User: The target is a DUF3908 family protein from Clostridium.

Target sequence: MEINFEELYNVFKAKSAWDSNYKKEYTLFNGIKKLIDVEAIKAIYPKNLFVEEENLKVIILTDTSICLFELLDSNKLNGFCTSRGSIGSLNIDMDCEYRGNNQLEIKFYDKESIILNGEKDTNEYYRDKMNEKIREIFKELS

Starting nanobody, numbered sequentially along the chain: DVQLVESGGGLVQPGGSLRLSCAASESSVEDYIMAWYRQGPGEQRELVAVIFPDGSTYYADSVKGRFTISRDNAKNMVYLLMSNLRPEDTAVYYCNRIFSDPWGQGTQVTVSS

In silico complex, binder last:
Amino acid sequence: MEINFEELYNVFKAKSAWDSNYKKEYTLFNGIKKLIDVEAIKAIYPKNLFVEEENLKVIILTDTSICLFELLDSNKLNGFCTSRGSIGSLNIDMDCEYRGNNQLEIKFYDKESIILNGEKDTNEYYRDKMNEKIREIFKELS
Amino acid sequence: DVQLVESGGGLVQPGGSLRLSCAASESSVEDYIMAWYRQGPGEQRELVAVIFPDGSTYYADSVKGRFTISRDNAKNMVYLLMSNLRPEDTAVYYCNRIFSDPWGQGTQVTVSS
């Protein structure tokens, strides 16, 4: 099982049956499913996955767009999609040691940057998978 | 780099029971979201049961009430107890950590009269 839309959806659906705190993430993914054709998703990055007290922010790449979504409260999905052409540069800091951390800054011409950091964006058990996703996103955008 | 080895499959009659086992070699199963999947002939792999680090569980509708996922942290084992088995439960069963590759060889369960 890899980090993709379907597996994230299944995890949040499963956990929401036991823990109302996960209902927010499940609601977010149901909302994204209404806005984005899941088959069009080329990459997905769940910033703050399993990080307590941080809002989950879902970055989605399609062939033409980069999107960011979050749920500001239990029923309000907020986000944007913009052209990949709005990206001015990609700055990658990659630790090449075994299980090393990666940070990717996606700089836009006229918006605040998106920063992906494997160590900061999840808990200690999923950092390797998040760092793998950061490399995948770099390849997809470059 | 975690190796997960599934065992406990076999041939069983409808209505029978089996317990599948999943042994982890390098990482504590208690720290990860662990799951059982199955793949029937010509079918896609499907999620069957999940156990979370806090002990909460989830089951696919097709197995709810018949299957029980559990773990033994001291032995670093995850189990799937299957009861009241049906022919449609025939599949190769896989254990994995959520968001993890690669997959093990799995263990075959065949339910036939």

Model: Every structure and binding outcome here is a computed prediction, not a measurement.

User: The first trial is Y32L+I33S+S100P. Which binds more tightly, this variant or the starting reference?

Model: The reference, by a wide predicted margin. Its CDR1 residues Y32 and I33 rest on target Y125 and F50, while S100 in CDR3 forms a backbone hydrogen bond with target M1. The variant has no reliable pose, and no single edit can be blamed.

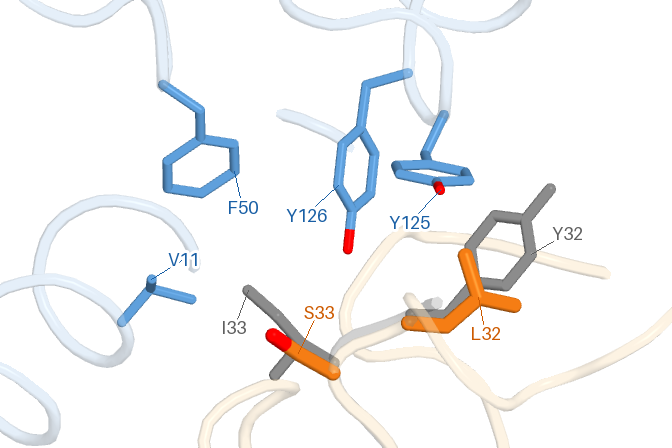
I33S and Y32L overlaid on the reference pose near target F50 and Y125, with old side chains gray, new ones orange and target residues blue. In every panel, a dashed line is a polar contact in that particular model; the text follows the consensus of the predictions, so the two can differ.

User: Would dropping D31M mean missing a better binder?

Model: No, predicted binding declines. D31 in CDR1 lies against target Y125 and hydrogen-bonds to it. Methionine is a poor hydrogen-bond partner, which may explain why the variant's placement becomes uncertain.

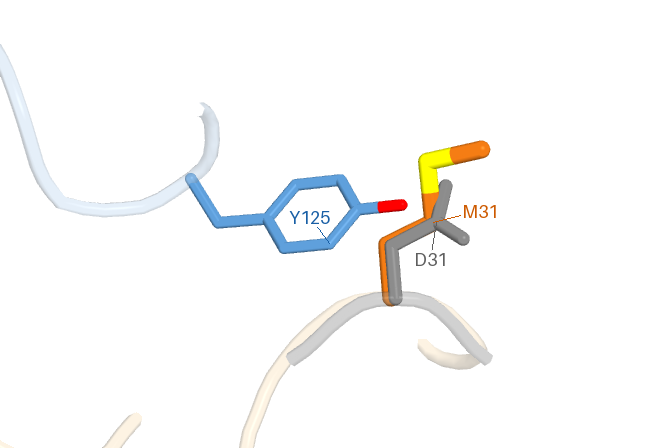
D31M beside target Y125.

User: Does D31H+F99Y+S100H favour complex formation?

Model: It is strongly disfavoured in the prediction, with no dependable pose. F99 in CDR3 normally nestles among target I3, E7, L8, V11, F50 and Y126. A hydroxyl may suit that mostly hydrophobic pocket badly, though both histidines also alter interface positions.

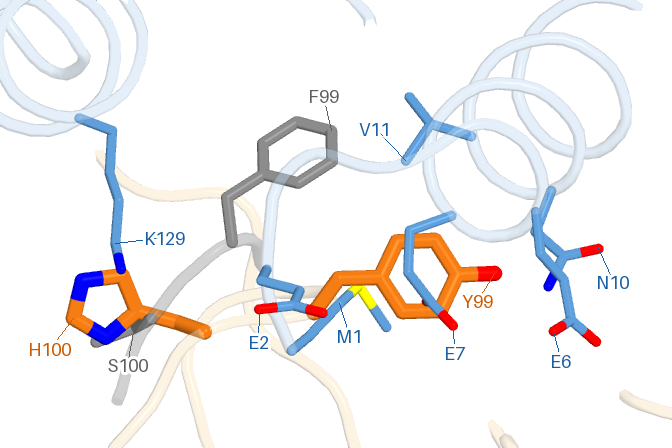
F99Y and S100H overlaid on the reference pose near target M1, E7 and V11.

User: Does Y58F leave affinity intact?

Model: No, predicted affinity drops sharply, and the pose becomes unreliable. Y58 in CDR2 leans on target A14. Phenylalanine keeps the ring, so the hydroxyl seems to matter, though that contact doesn't show why.

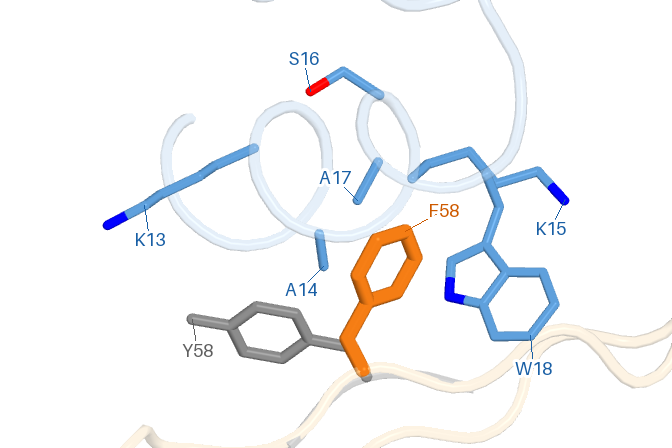
Y58F overlaid on the reference pose near target A14 and W18.

User: Which binds more tightly, S56I+T57E+I98V or the reference?

Model: The variant is predicted to, and it becomes the reference. In CDR2, S56 hydrogen-bonds to target K15 and touches W18, whereas I56 packs against both, plausibly suiting the lysine's carbon chain and the indole ring. E57 only grazes target W18, losing T57's backbone hydrogen bond. In CDR3, V98 keeps target V11 and trades M1 for E7. Binder F52 also gains target Y22, while F99 loses a backbone hydrogen bond to target K129. The credit belongs to the three edits jointly.

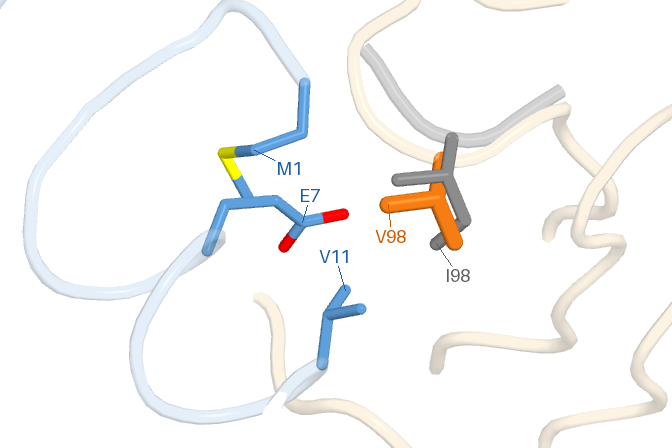
I98V among target M1, E7 and V11.

User: If I skip D54E, do I miss an improvement?

Model: No, modelled binding weakens. Either acid at this CDR2 position forms a salt bridge with target K15, but the longer glutamate may displace its neighbours. Binder F52 loses target Y22 and I56 loses target K15, although framework L47 gains target N10.

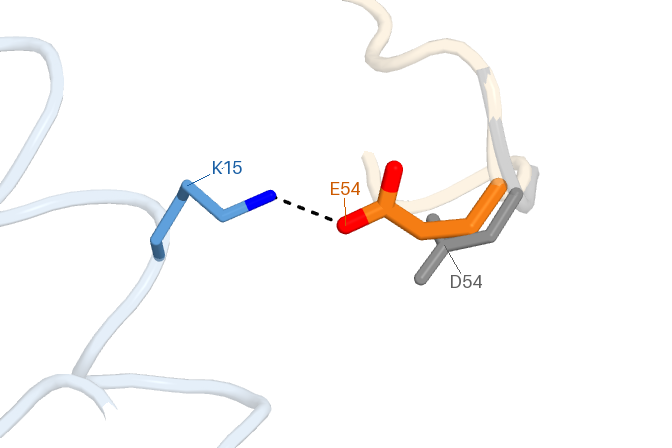
D54E beside target K15.

User: Is the complex favoured or disfavoured by I56E+V98I+D101G?

Model: Heavily disfavoured, by prediction, with no trustworthy pose. The edits put a charge where I56 meets target K15 and W18, restore isoleucine beside target V11, and remove an acid near target E2. Any relief of that repulsion appears insufficient.

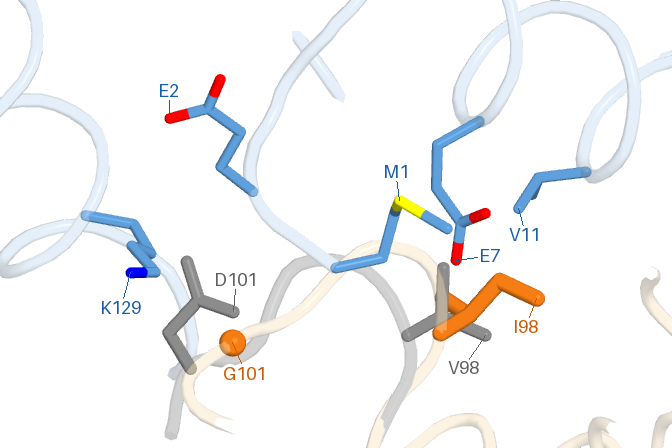
V98I and D101G overlaid on the reference pose near target E2, E7 and V11.

User: Does affinity survive F52Y?

Model: No, it is expected to fall steeply. F52 in CDR2 sits against target A14, K15 and Y22. The added hydroxyl may lack room or a polar partner there, but the pose is too uncertain to tell.

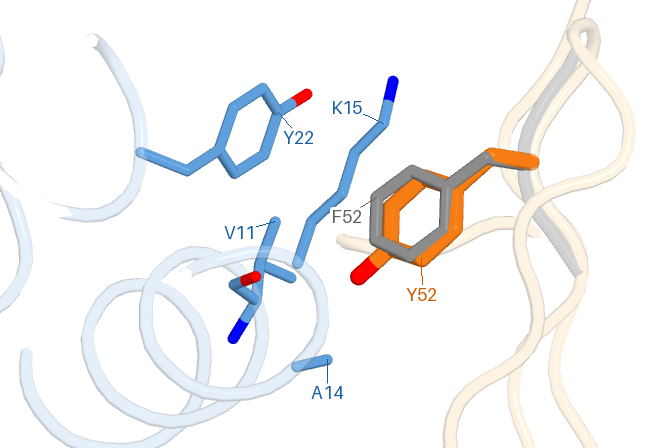
F52Y overlaid on the reference pose near target A14, K15 and Y22.

User: How does I56E alone compare with the reference?

Model: The reference is predicted to bind far more tightly. Glutamate might seem a natural partner for target K15, yet no convincing pose emerges. The patch formed by target K15 and W18 apparently prefers an uncharged side chain. This edit alone could account for the I56E+V98I+D101G result.

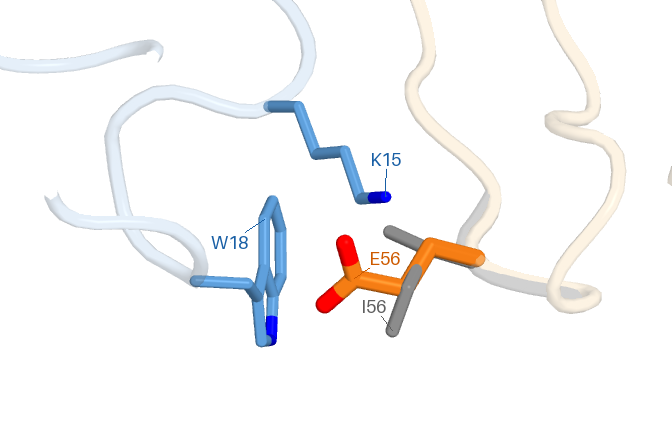
I56E overlaid on the reference pose beside target K15 and W18.

User: I'm tempted to drop N96I. Would I lose a better binder?

Model: No, computed binding declines. At the base of CDR3, N96 just brushes target M1, while I96 packs against it, as does framework Y37. Binder D101 gains a salt bridge to target K129 but approaches the like-charged target E132, and V98 loses target V11. Those costs may outweigh the gains.

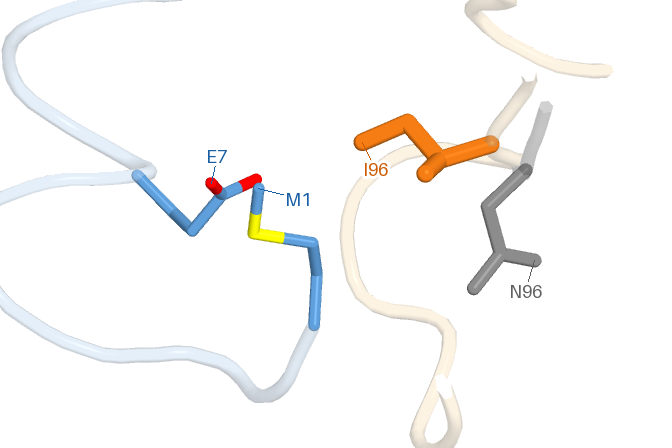
N96I near target M1 and E7.

User: What does I56S+V98T+D101G do to complex formation?

Model: It is predicted to disfavour it greatly, leaving no credible pose. Polar side chains replace I56, against target W18, and V98, against target V11, while glycine may loosen CDR3. Serine works at position 56 in the starting design, so it is unlikely to be the whole explanation.

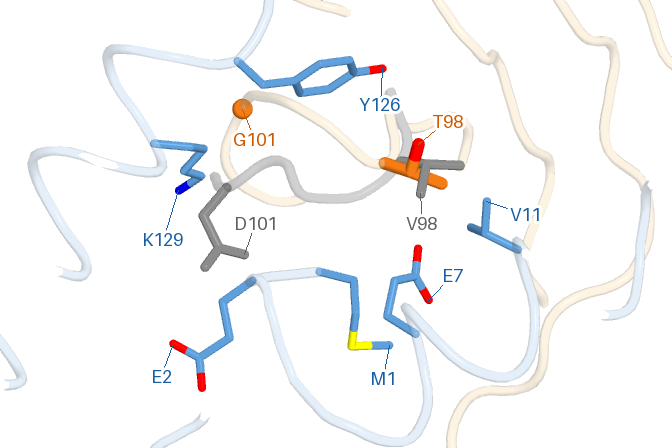
V98T and D101G overlaid on the reference pose near target E2, E7 and V11.

User: Is affinity preserved with Y58F+F99Y+D101V?

Model: No, modelled affinity plunges and the placement is unreliable. The edits affect contacts with target A14, the pocket around target V11, and the charge near target E2. Y58F is already damaging alone in the starting design, so this says little about the other two.

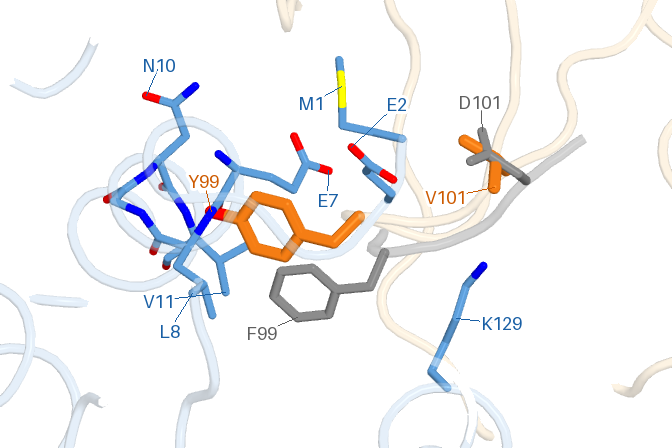
F99Y and D101V overlaid on the reference pose near target E2, L8 and V11.

User: Which is the tighter binder, S100Y or the reference?

Model: The reference, and by far, according to the prediction. S100 bonds to target M1 through its backbone, and the tyrosine variant finds no dependable pose. A bulky, rigid ring may fit poorly here.

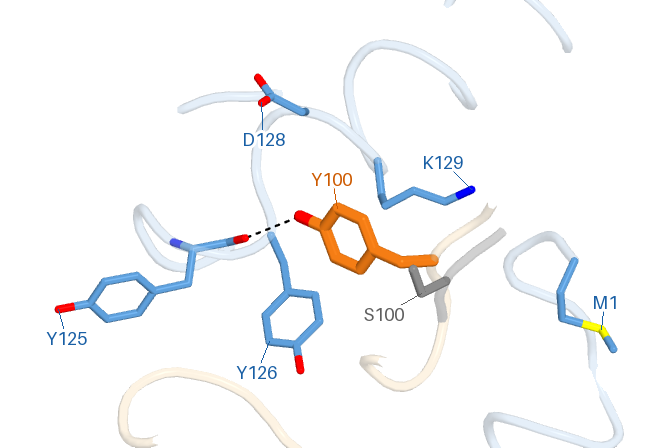
S100Y near target M1, Y126 and K129.

User: Would leaving out S100L cost me a better binder?

Model: Yes, it is predicted to bind better and becomes the reference. L100 packs against target Y126 and K129, whose ring and carbon chain plausibly suit a nonpolar side chain more adaptable than tyrosine. Binder D101 now makes the backbone hydrogen bond to target M1 and no longer sits close to target E2, though binder Y32 loses target Y126.

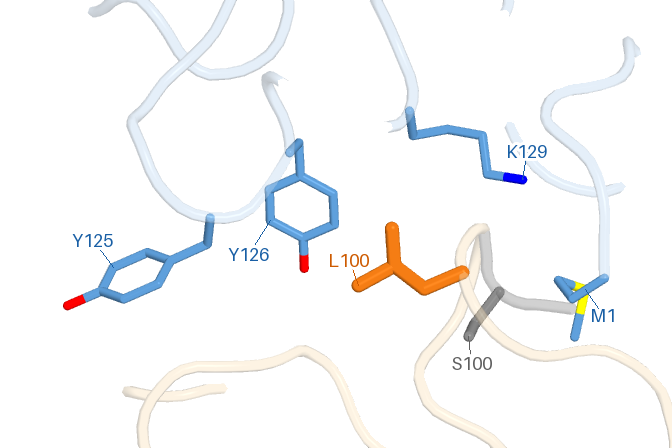
S100L near target M1, Y126 and K129.

User: Does Y32R+F99M+D101P help or hinder complex formation?

Model: It hinders it severely in the prediction, with no reliable pose. Y32's ring leaves target Y125, F99's ring leaves its pocket, and proline lacks the amide hydrogen that D101 may offer target M1. Any of these could contribute.

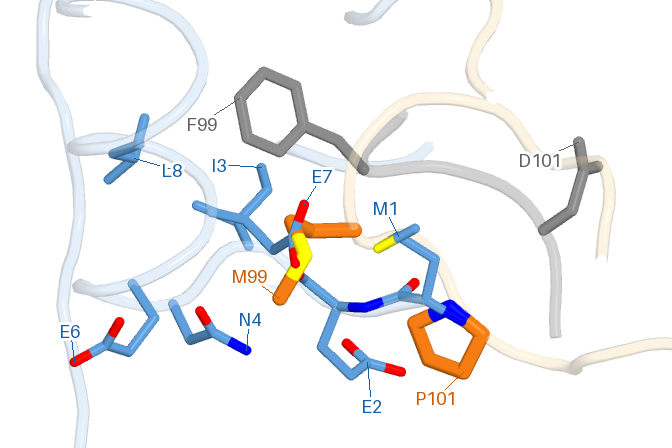
F99M and D101P overlaid on the reference pose near target M1, I3 and L8.

User: Does F99L+L100S+D101G keep affinity intact?

Model: No, expected affinity falls a long way, and the pose is uncertain. All three CDR3 side chains shrink, probably underfilling the pocket around target F50 and giving up the packing on target K129. Their individual effects cannot be separated.

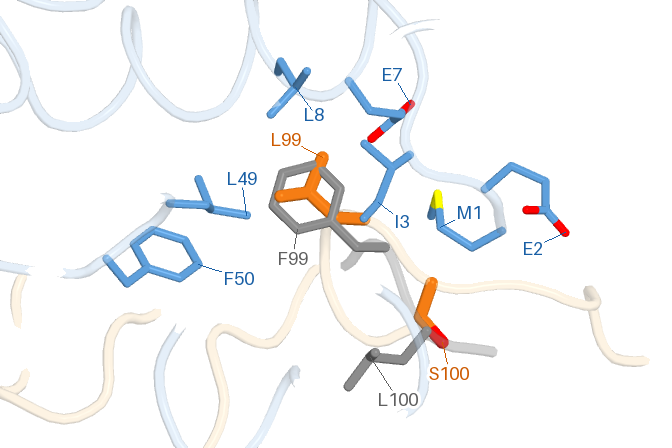
F99L and L100S overlaid on the reference pose near target I3, L8 and F50.

User: Between D101Y and the reference, which binds more tightly?

Model: The reference has a large predicted advantage. Y101 only skims target E2 and K129, and the backbone hydrogen bond to target M1 disappears. Binder Y32 regains target Y126, apparently too little compensation.

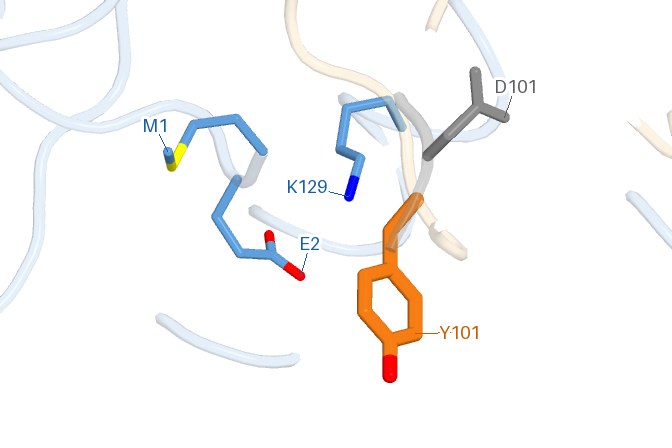
D101Y near target M1, E2 and K129.

User: Would I miss a better binder by dropping D54W?

Model: No, predicted binding is much weaker. W54 reaches target W18 but gives up the salt bridge to target K15. As with D54E, binder F52 loses target Y22 and I56 loses target K15, suggesting that larger side chains here disturb CDR2.

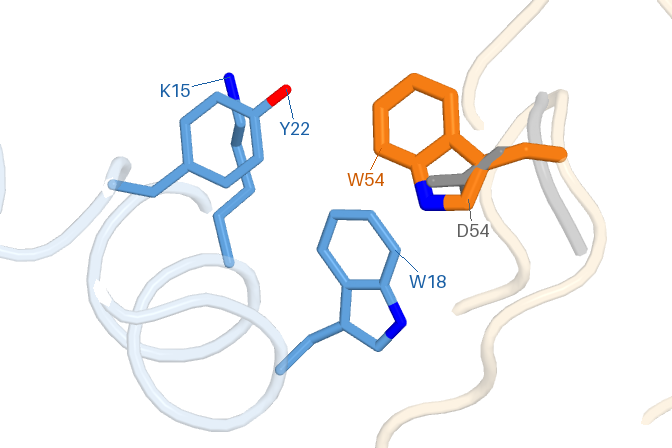
D54W near target K15, W18 and Y22.

User: Which design is best overall, and what does this target want?

Model: The best carries S56I+T57E+I98V+S100L. It has a confidently modelled interface and is predicted to bind far better than the starting nanobody.

Final sequence: DVQLVESGGGLVQPGGSLRLSCAASESSVEDYIMAWYRQGPGEQRELVAVIFPDGIEYYADSVKGRFTISRDNAKNMVYLLMSNLRPEDTAVYYCNRVFLDPWGQGTQVTVSS

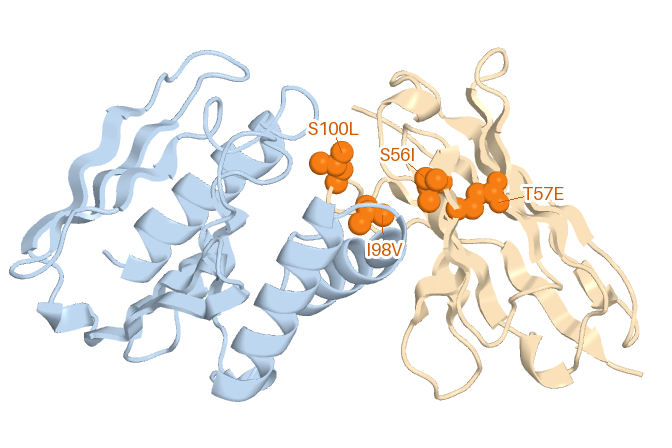
The whole final complex, target pale blue and binder pale orange, with side chains that differ from the start as orange spheres.

In CDR3, the predictions favour F99 in the pocket lined by target I3, L8, V11, F50 and Y126, although F99 is only ever edited in combination. Beside it, they favour aliphatic L100 against target Y126 and K129, and D101 with its backbone bond to target M1. V98, against target V11, comes from a combined edit, so its own merit is unresolved.

In CDR2, they favour F52 against target A14, K15 and Y22, the short acid D54 paired with target K15, uncharged I56 against target W18, and Y58 with its hydroxyl. In CDR1, they favour D31 hydrogen-bonding to target Y125, while Y32 and I33 rest on target Y125 and F50.

They argue against methionine at binder position 31, larger residues at 54, glutamate at 56, isoleucine at 96, and tyrosine at 52, 100 or 101. Even adding or removing one hydroxyl on the CDR2 rings carries a large predicted cost.